# Minibinder design against a Methanopyri exosome subunit

The target is an exosome subunit from Methanopyri.

Target sequence: MSRVPVNRITARVIAHATEDETKVMKALRTVLGDVLDEDDVNIEFMYAEGHHGNPITIIQVDLDKNKHLRKVLEHWEKNLPEEEREHMWEDIERRIDDKGNLYLRFDKQRAYMGELRLSEADDVIRVKVNLESYPASREGGMRTLKKLDAFSSEG

Starting binder: GEEEEEEEEGEEEALLEEQQQESNNEIIILRALLKRASGIRNRKEKKKAMDALYERIEKRMKAENLTEKQRKKLEKIKKELEEERRAQ

The two are predicted to dock like this:
Amino acid sequence: MSRVPVNRITARVIAHATEDETKVMKALRTVLGDVLDEDDVNIEFMYAEGHHGNPITIIQVDLDKNKHLRKVLEHWEKNLPEEEREHMWEDIERRIDDKGNLYLRFDKQRAYMGELRLSEADDVIRVKVNLESYPASREGGMRTLKKLDAFSSEG
Amino acid sequence: GEEEEEEEEGEEEALLEEQQQESNNEIIILRALLKRASGIRNRKEKKKAMDALYERIEKRMKAENLTEKQRKKLEKIKKELEEERRAQ
Repeated sequence: MSRVPVNRITARVIAHATEDETKVMKALRTVLGDVLDEDDVNIEFMYAEGHHGNPITIIQVDLDKNKHLRKVLEHWEKNLPEEEREHMWEDIERRIDDKGNLYLRFDKQRAYMGELRLSEADDVIRVKVNLESYPASREGGMRTLKKLDAFSSEG
Repeated sequence: GEEEEEEEEGEEEALLEEQQQESNNEIIILRALLKRASGIRNRKEKKKAMDALYERIEKRMKAENLTEKQRKKLEKIKKELEEERRAQ
């Protein structure tokens, strides 16, 4: 199994001016795993001002190489708890769009503590998974998602 | 006893793993800071950022338990920084 049926994974997190960027990176590592250490991984730090002029850092990881995508999927297969997979599937219609993108939001503070937990809060690590389908569609994305061991909750 | 020794060994391994992850995270941040500093247009601000970055890299280079891979990554960042300073 050399090729994964995922085209791209993008993850994004905000480090607020009062936060230690090292701690935010620790949280991001809980979500993505050791792919972050690959020499050719695309990690971008974007420096901006928040709503009231406070500096923020936006950390974005953009993965489109099969070796990187496989590493993240393997990380989730190993570390995403069964309960969280069940939560994902219970609300799946809200998480997949018409182009087959899966949207996951991980609790940032729980991730800092080493825990993968899906969250509806505002301060989250946002992950977009472009699921392969031809043509790109919700139904095609759903079929692809059901094939991924990373998100299996039915066995 | 044996139970106490086993718990101590487990705690030591967890601390070492955390140290390794912290060093890897710091290396990622240092690369980003170098990229940011390289883009600063104001000469005085750029020098200040490069000096602070140099000090931070040197501090991380002295960390215990750096792997050879981590050390090579830090040395590469340091070399790129020195090249940027020379071009100023």

None of these binders has been made or assayed, so every structure and outcome is a prediction.

## Helix 1 across the target's helix and strand

The first mutant carries E26Q and A32T in binder helix 1, and the predicted verdict against the starting baseline is detrimental. Position 26 only grazes target T22 in either form. Binder A32 rests against target F45, while the bulkier, branched threonine also reaches I43 and E44. Binder L33 gains contact with F45, but binder I28 loses I43 and F45, which suggests that extra bulk at 32 disturbs the neighboring fit.

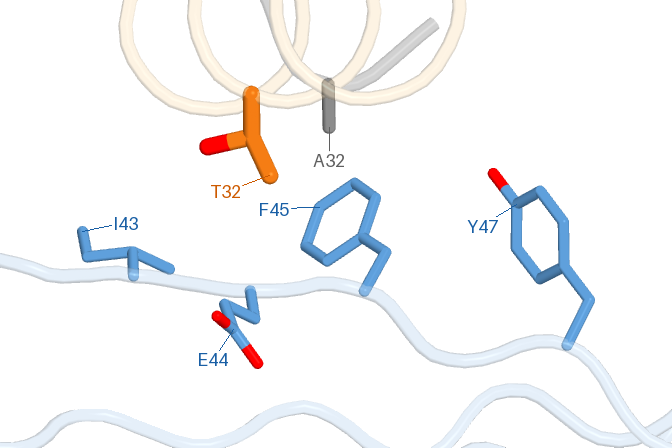
A32T beside target I43, E44, F45 and Y47, with the old side chain gray, the new one orange and target residues blue. Only one of the repeated predictions is pictured each time, with dashes for its possible hydrogen bonds; the text goes by what most predictions agree on, which may be fewer bonds.

With I28L, I29F, A32R and K35Q, predicted binding goes down sharply. In the baseline, binder I28 sits among target M25, L36, I43 and F45, binder I29 meets target E21, T22 and M25, and binder K35 has no steady partner. The mutant cannot be placed reliably. Phenylalanine and arginine may crowd this largely nonpolar patch, but no single substitution can be blamed.

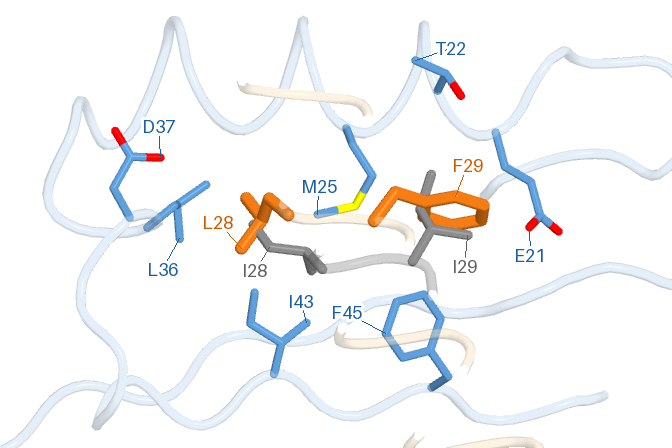
I28L and I29F near target E21, T22, M25, L36, I43 and F45.

The G10S, R36S mutant is predicted to perform far worse than the baseline. Position 10 makes no lasting contact either way. Binder R36 lies against target Y47, which the short serine hardly reaches. Binder I28 also loses target F45, although binder R31 gains a salt bridge to target D39. Lost reach at 36 is a plausible cause, and both substitutions are dropped.

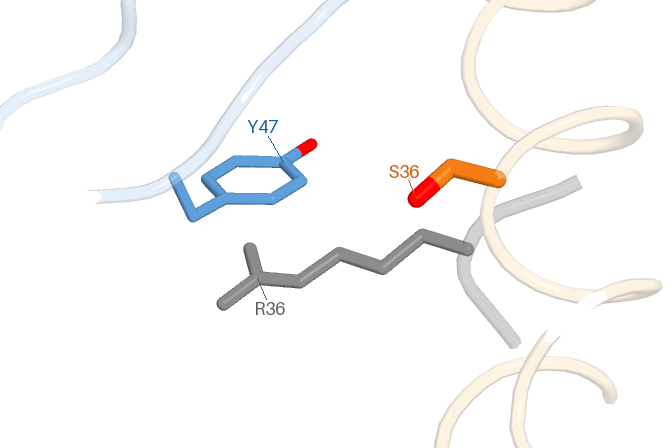
R36S beside target Y47.

For N25D with R36Q, the computed verdict is strongly detrimental. Binder N25 normally touches target M25 and hydrogen-bonds to target R29, while binder R36 covers target Y47. Aspartate might seem a natural partner for R29, but the mutant has no dependable bound model, so contacts cannot explain the result.

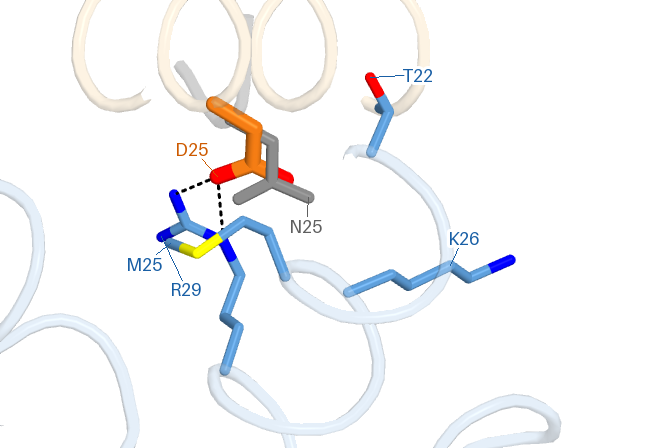
N25D among target T22, M25, K26 and R29.

With E18K, I28Y, L33I and K35E, expected binding falls steeply. E18K puts a positive charge where the binder had a salt bridge to target K26, and I28Y brings a large, polar-tipped ring to the nonpolar patch. Binder L33 and K35 have no stable contacts to lose. Repulsion and crowding are both possible, but the mutant's position on the target is unresolved.

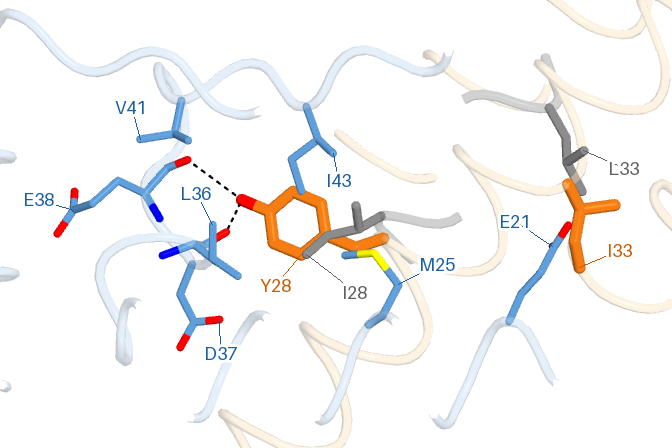
I28Y and L33I near target E21, M25, L36 and I43.

The mutant combining E26N, I28L, I29T and A32G fares far worse than the baseline in prediction. Binder I28, I29 and A32 supply much of the nonpolar contact around target M25 and F45, whereas E26 is peripheral. Leucine changes the shape, threonine adds polarity, and glycine removes a methyl group and tends to loosen helices. Together they may erode this face, though no reliable complex is available to show it.

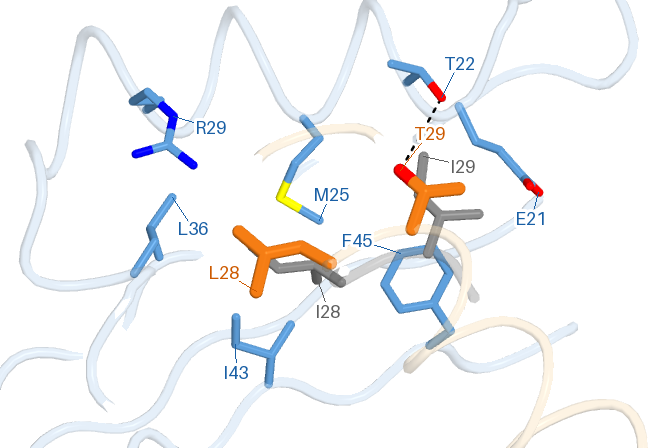
I28L and I29T near target T22, M25, L36, I43 and F45.

## The flanks of the nonpolar patch

Pairing R36V with K73Y, in binder helix 3, is predicted to be highly detrimental. Valine keeps contact with target Y47 and adds F45. Binder K73 hydrogen-bonds to the backbone of target D37, whereas tyrosine leans on target D39 and hydrogen-bonds there. Binder I28 loses F45. These exchanges do not readily explain so large a drop.

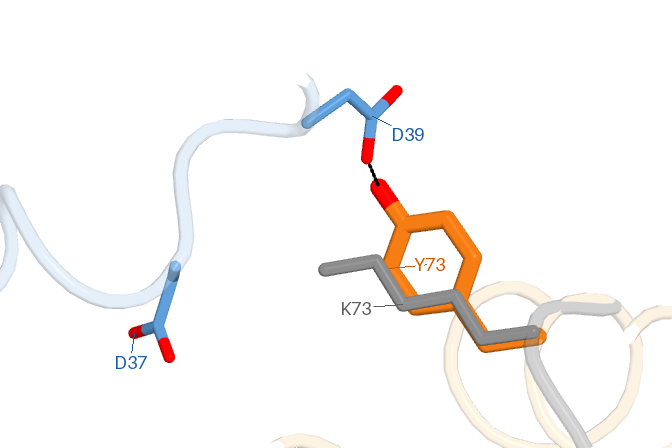
K73Y beside target D37 and D39.

Modelled binding goes down a long way with N25D, I28L, R36K and R56H. Binder R56, in helix 2, only brushes target T22. The other substitutions look conservative, but they alter the residues that meet target R29, the nonpolar patch and target Y47 all at once. With no trustworthy placement for the mutant, their effects remain unexplained.

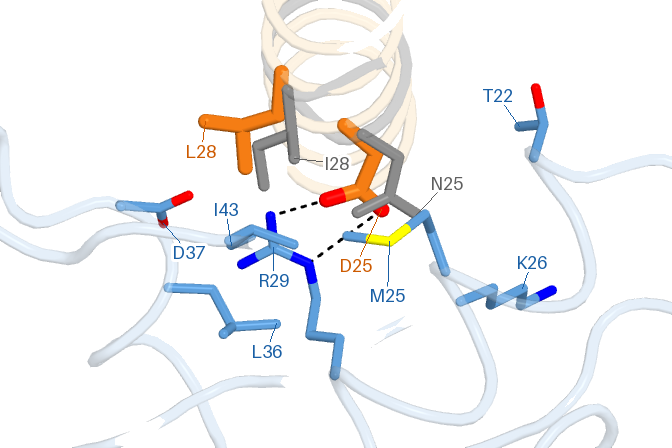
I28L and N25D near target M25, K26, R29, L36 and I43.

The N25Q, R36L mutant is expected to perform much worse than the baseline. Glutamine lengthens the amide side chain that bonds to target R29, and leucine puts a shorter, nonpolar group in place of the arginine beside target Y47. Either could upset the fit, but the bound arrangement is too uncertain to tell.

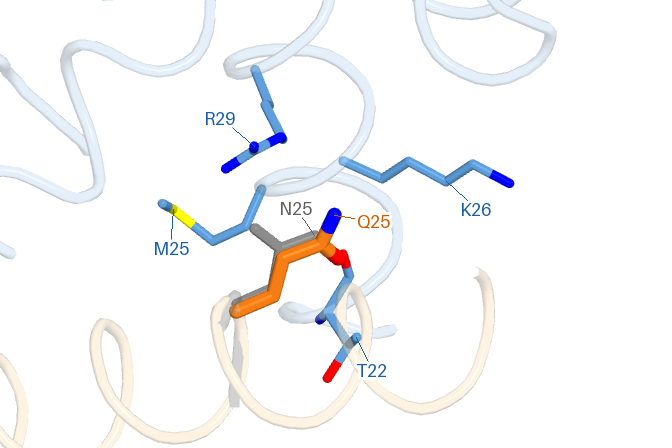
N25Q among target T22, M25, K26 and R29.

For Q21E with R36Q, the predicted effect is inconsequential, and the baseline stays. The binder shifts, and its residue 21 leaves target R29 for a salt bridge with K26. Binder Q36 hydrogen-bonds to the backbone of target F45 instead of resting on Y47. Possibly offsetting these bonds, binder E22 nears the like-charged target D20, binder N24 loses target D37, and binder I28 loses target I43 and F45. Since R36Q is tolerated here, N25D becomes the likelier culprit in their earlier pairing.

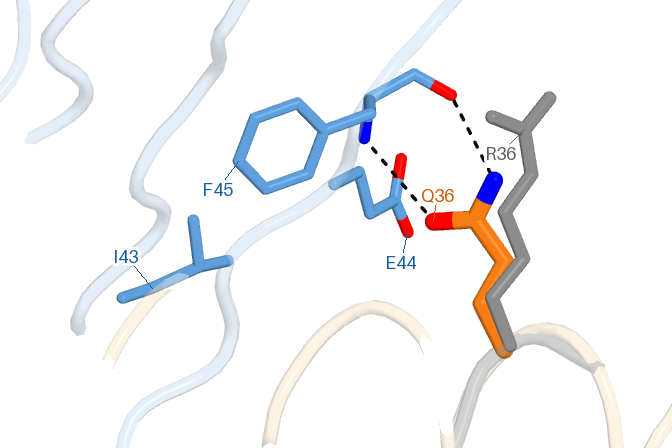
R36Q beside target I43, E44 and F45, with the old binder overlaid on the new pose.

With E18D and I28Y, predicted binding goes down. The shorter aspartate loses the salt bridge to target K26. Tyrosine hydrogen-bonds to the backbone of target M25 and trades F45 for R29. As the binder shifts, its R31 finds the backbone of target L36, E38 and V41, but its Q21, N24 and N25 lose contacts. The ring seems to fit only by displacing the helix, and the starting design remains the baseline.

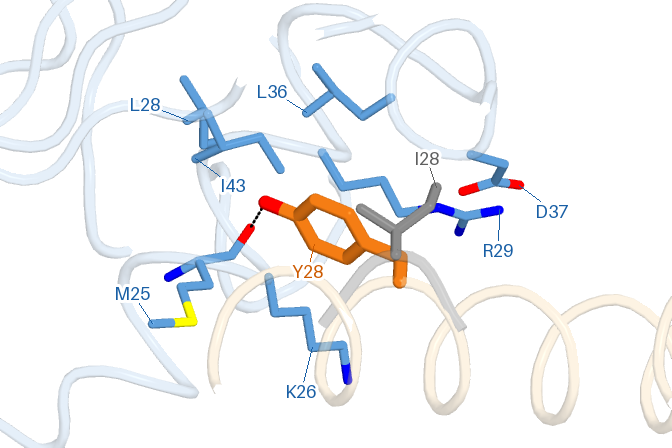
I28Y near target M25, R29, L36 and I43, with the old binder overlaid on the new pose.

## The charged rim and the strand edge

The mutant with E2N, E22K, N25E and L33K is predicted to perform better than the baseline, and replaces it. Binder K22 forms a salt bridge with target D20 and touches T22, while binder K33 pairs with target E21 and lies against F45. Neither position had a steady partner before. Binder E25 turns the hydrogen bond to target R29 into a salt bridge and fits among T22, M25 and K26. Loop residue 2 stays out of the interface.

Elsewhere, binder R31 pairs with target D39, while binder Q21, N24 and I28 give up some contact. Matching the target's charges probably drives the gain, though no substitution is tested alone. All four carry forward.

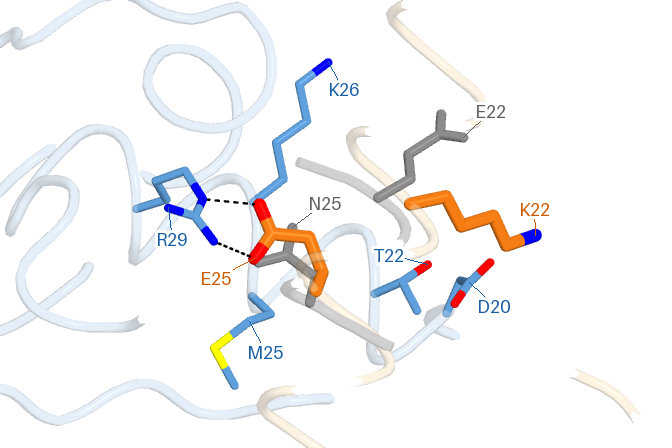
N25E and E22K near target D20, T22, M25, K26 and R29.

For E25S with A32G, the computed verdict against this new baseline is detrimental. Serine hydrogen-bonds to the backbone of target T22 but reaches neither K26 nor R29, and glycine makes only faint contact with target I43 and F45. Binder R31 also loses its salt bridge. New hydrogen bonds from binder K35 and K73 apparently cannot make up for the lost charge pairing and packing.

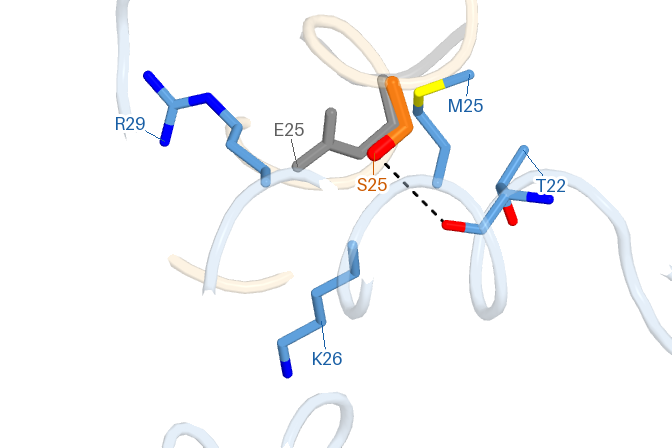
E25S among target T22, M25, K26 and R29.

Expected binding drops heavily with Q21N, R31N, A32L and K33M. Binder residue 21 leaves target K26, and the neutral residues at 31 and 33 give up salt bridges to target D39 and E21. Binder L32 meets target M25 and I43 instead of I43 and F45. The binder shifts, and its K22 parts from target D20. Lost charges and added bulk may both contribute, and none of the substitutions is kept.

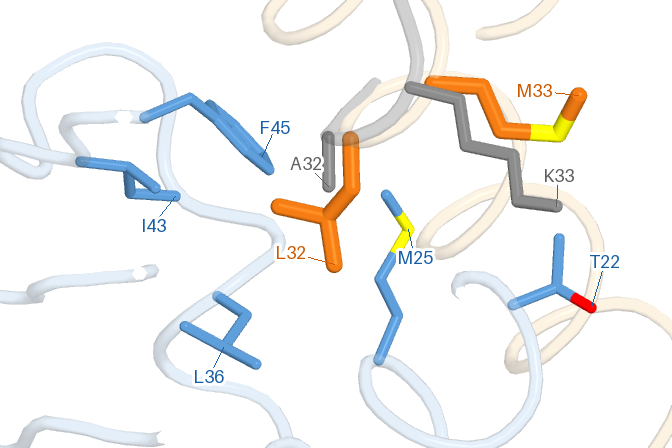
A32L and K33M near target T22, M25, I43 and F45, with the old binder overlaid on the new pose.

The N24R, R36Q mutant outperforms the baseline in prediction, and both substitutions carry forward. Binder N24 hardly meets target R29, whereas arginine extends to salt bridges with target D34 and D37, despite lying against the like-charged R29. Binder Q36 keeps the hydrogen bond that R36 makes to the backbone of target F45, and exchanges Y47 for contact with E44 and F45. The new salt bridges are a plausible source of the gain, but the two effects are not separated.

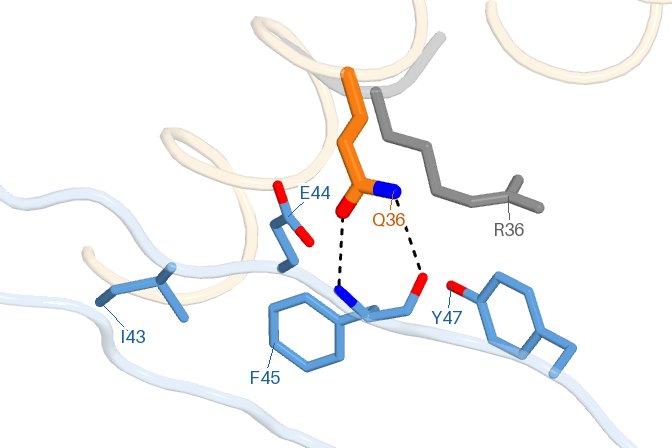
R36Q beside target I43, E44, F45 and Y47.

Combining E25A, I29L, A32G and Q36R is predicted to be detrimental, so the baseline holds. Alanine loses the salt bridge to target R29, leucine loses target T22 and M25, and glycine scarcely reaches target I43 and F45. Arginine regains target Y47, but binder K22 and R24 lose their pairings with target D20 and D34. Trimming the center of the interface may loosen its rim as well.

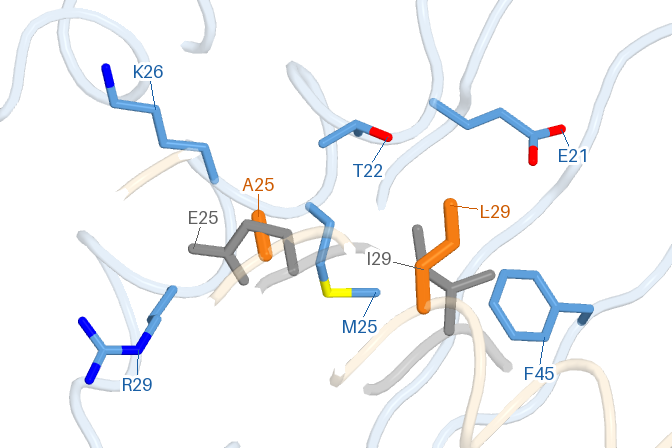
E25A and I29L near target E21, T22, M25, K26, R29 and F45.

## The whole interface

The best predicted design is the starting binder with E2N, E22K, N24R, N25E, L33K and R36Q.

Final binder: GNEEEEEEEGEEEALLEEQQQKSREEIIILRAKLKQASGIRNRKEKKKAMDALYERIEKRMKAENLTEKQRKKLEKIKKELEEERRAQ

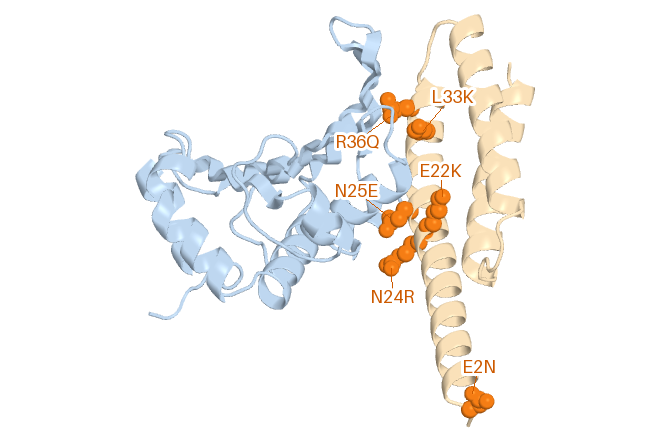
The final complex, with the target pale blue, the binder pale orange and side chains that differ from the start as orange spheres.

The predictions favor an interface carried by binder helix 1, with a compact nonpolar center. Binder I28 sits against target M25 and L36, I29 against target E21, T22, M25 and F45, and A32 against target I43 and F45. Every mutant that alters this center fares worse, although always alongside other substitutions.

Around the center, they favor long side chains that complement the target's charges. Positive residues at binder 22, 24, 31 and 33 meet target D20, D34/D37, D39 and E21 respectively, and R56 from binder helix 2 also pairs with E21. Glutamate at binder 25 meets target R29. At binder 36, glutamine or arginine can hydrogen-bond to the backbone of target F45.

With the caution that these substitutions come in groups, the predictions argue against aromatic rings or leucine at binder 28 and 29, and against glycine or anything larger than alanine at 32. They also disfavor shortening the glutamate at 25, neutralizing 31 and 33, and placing a short or purely nonpolar side chain at 36.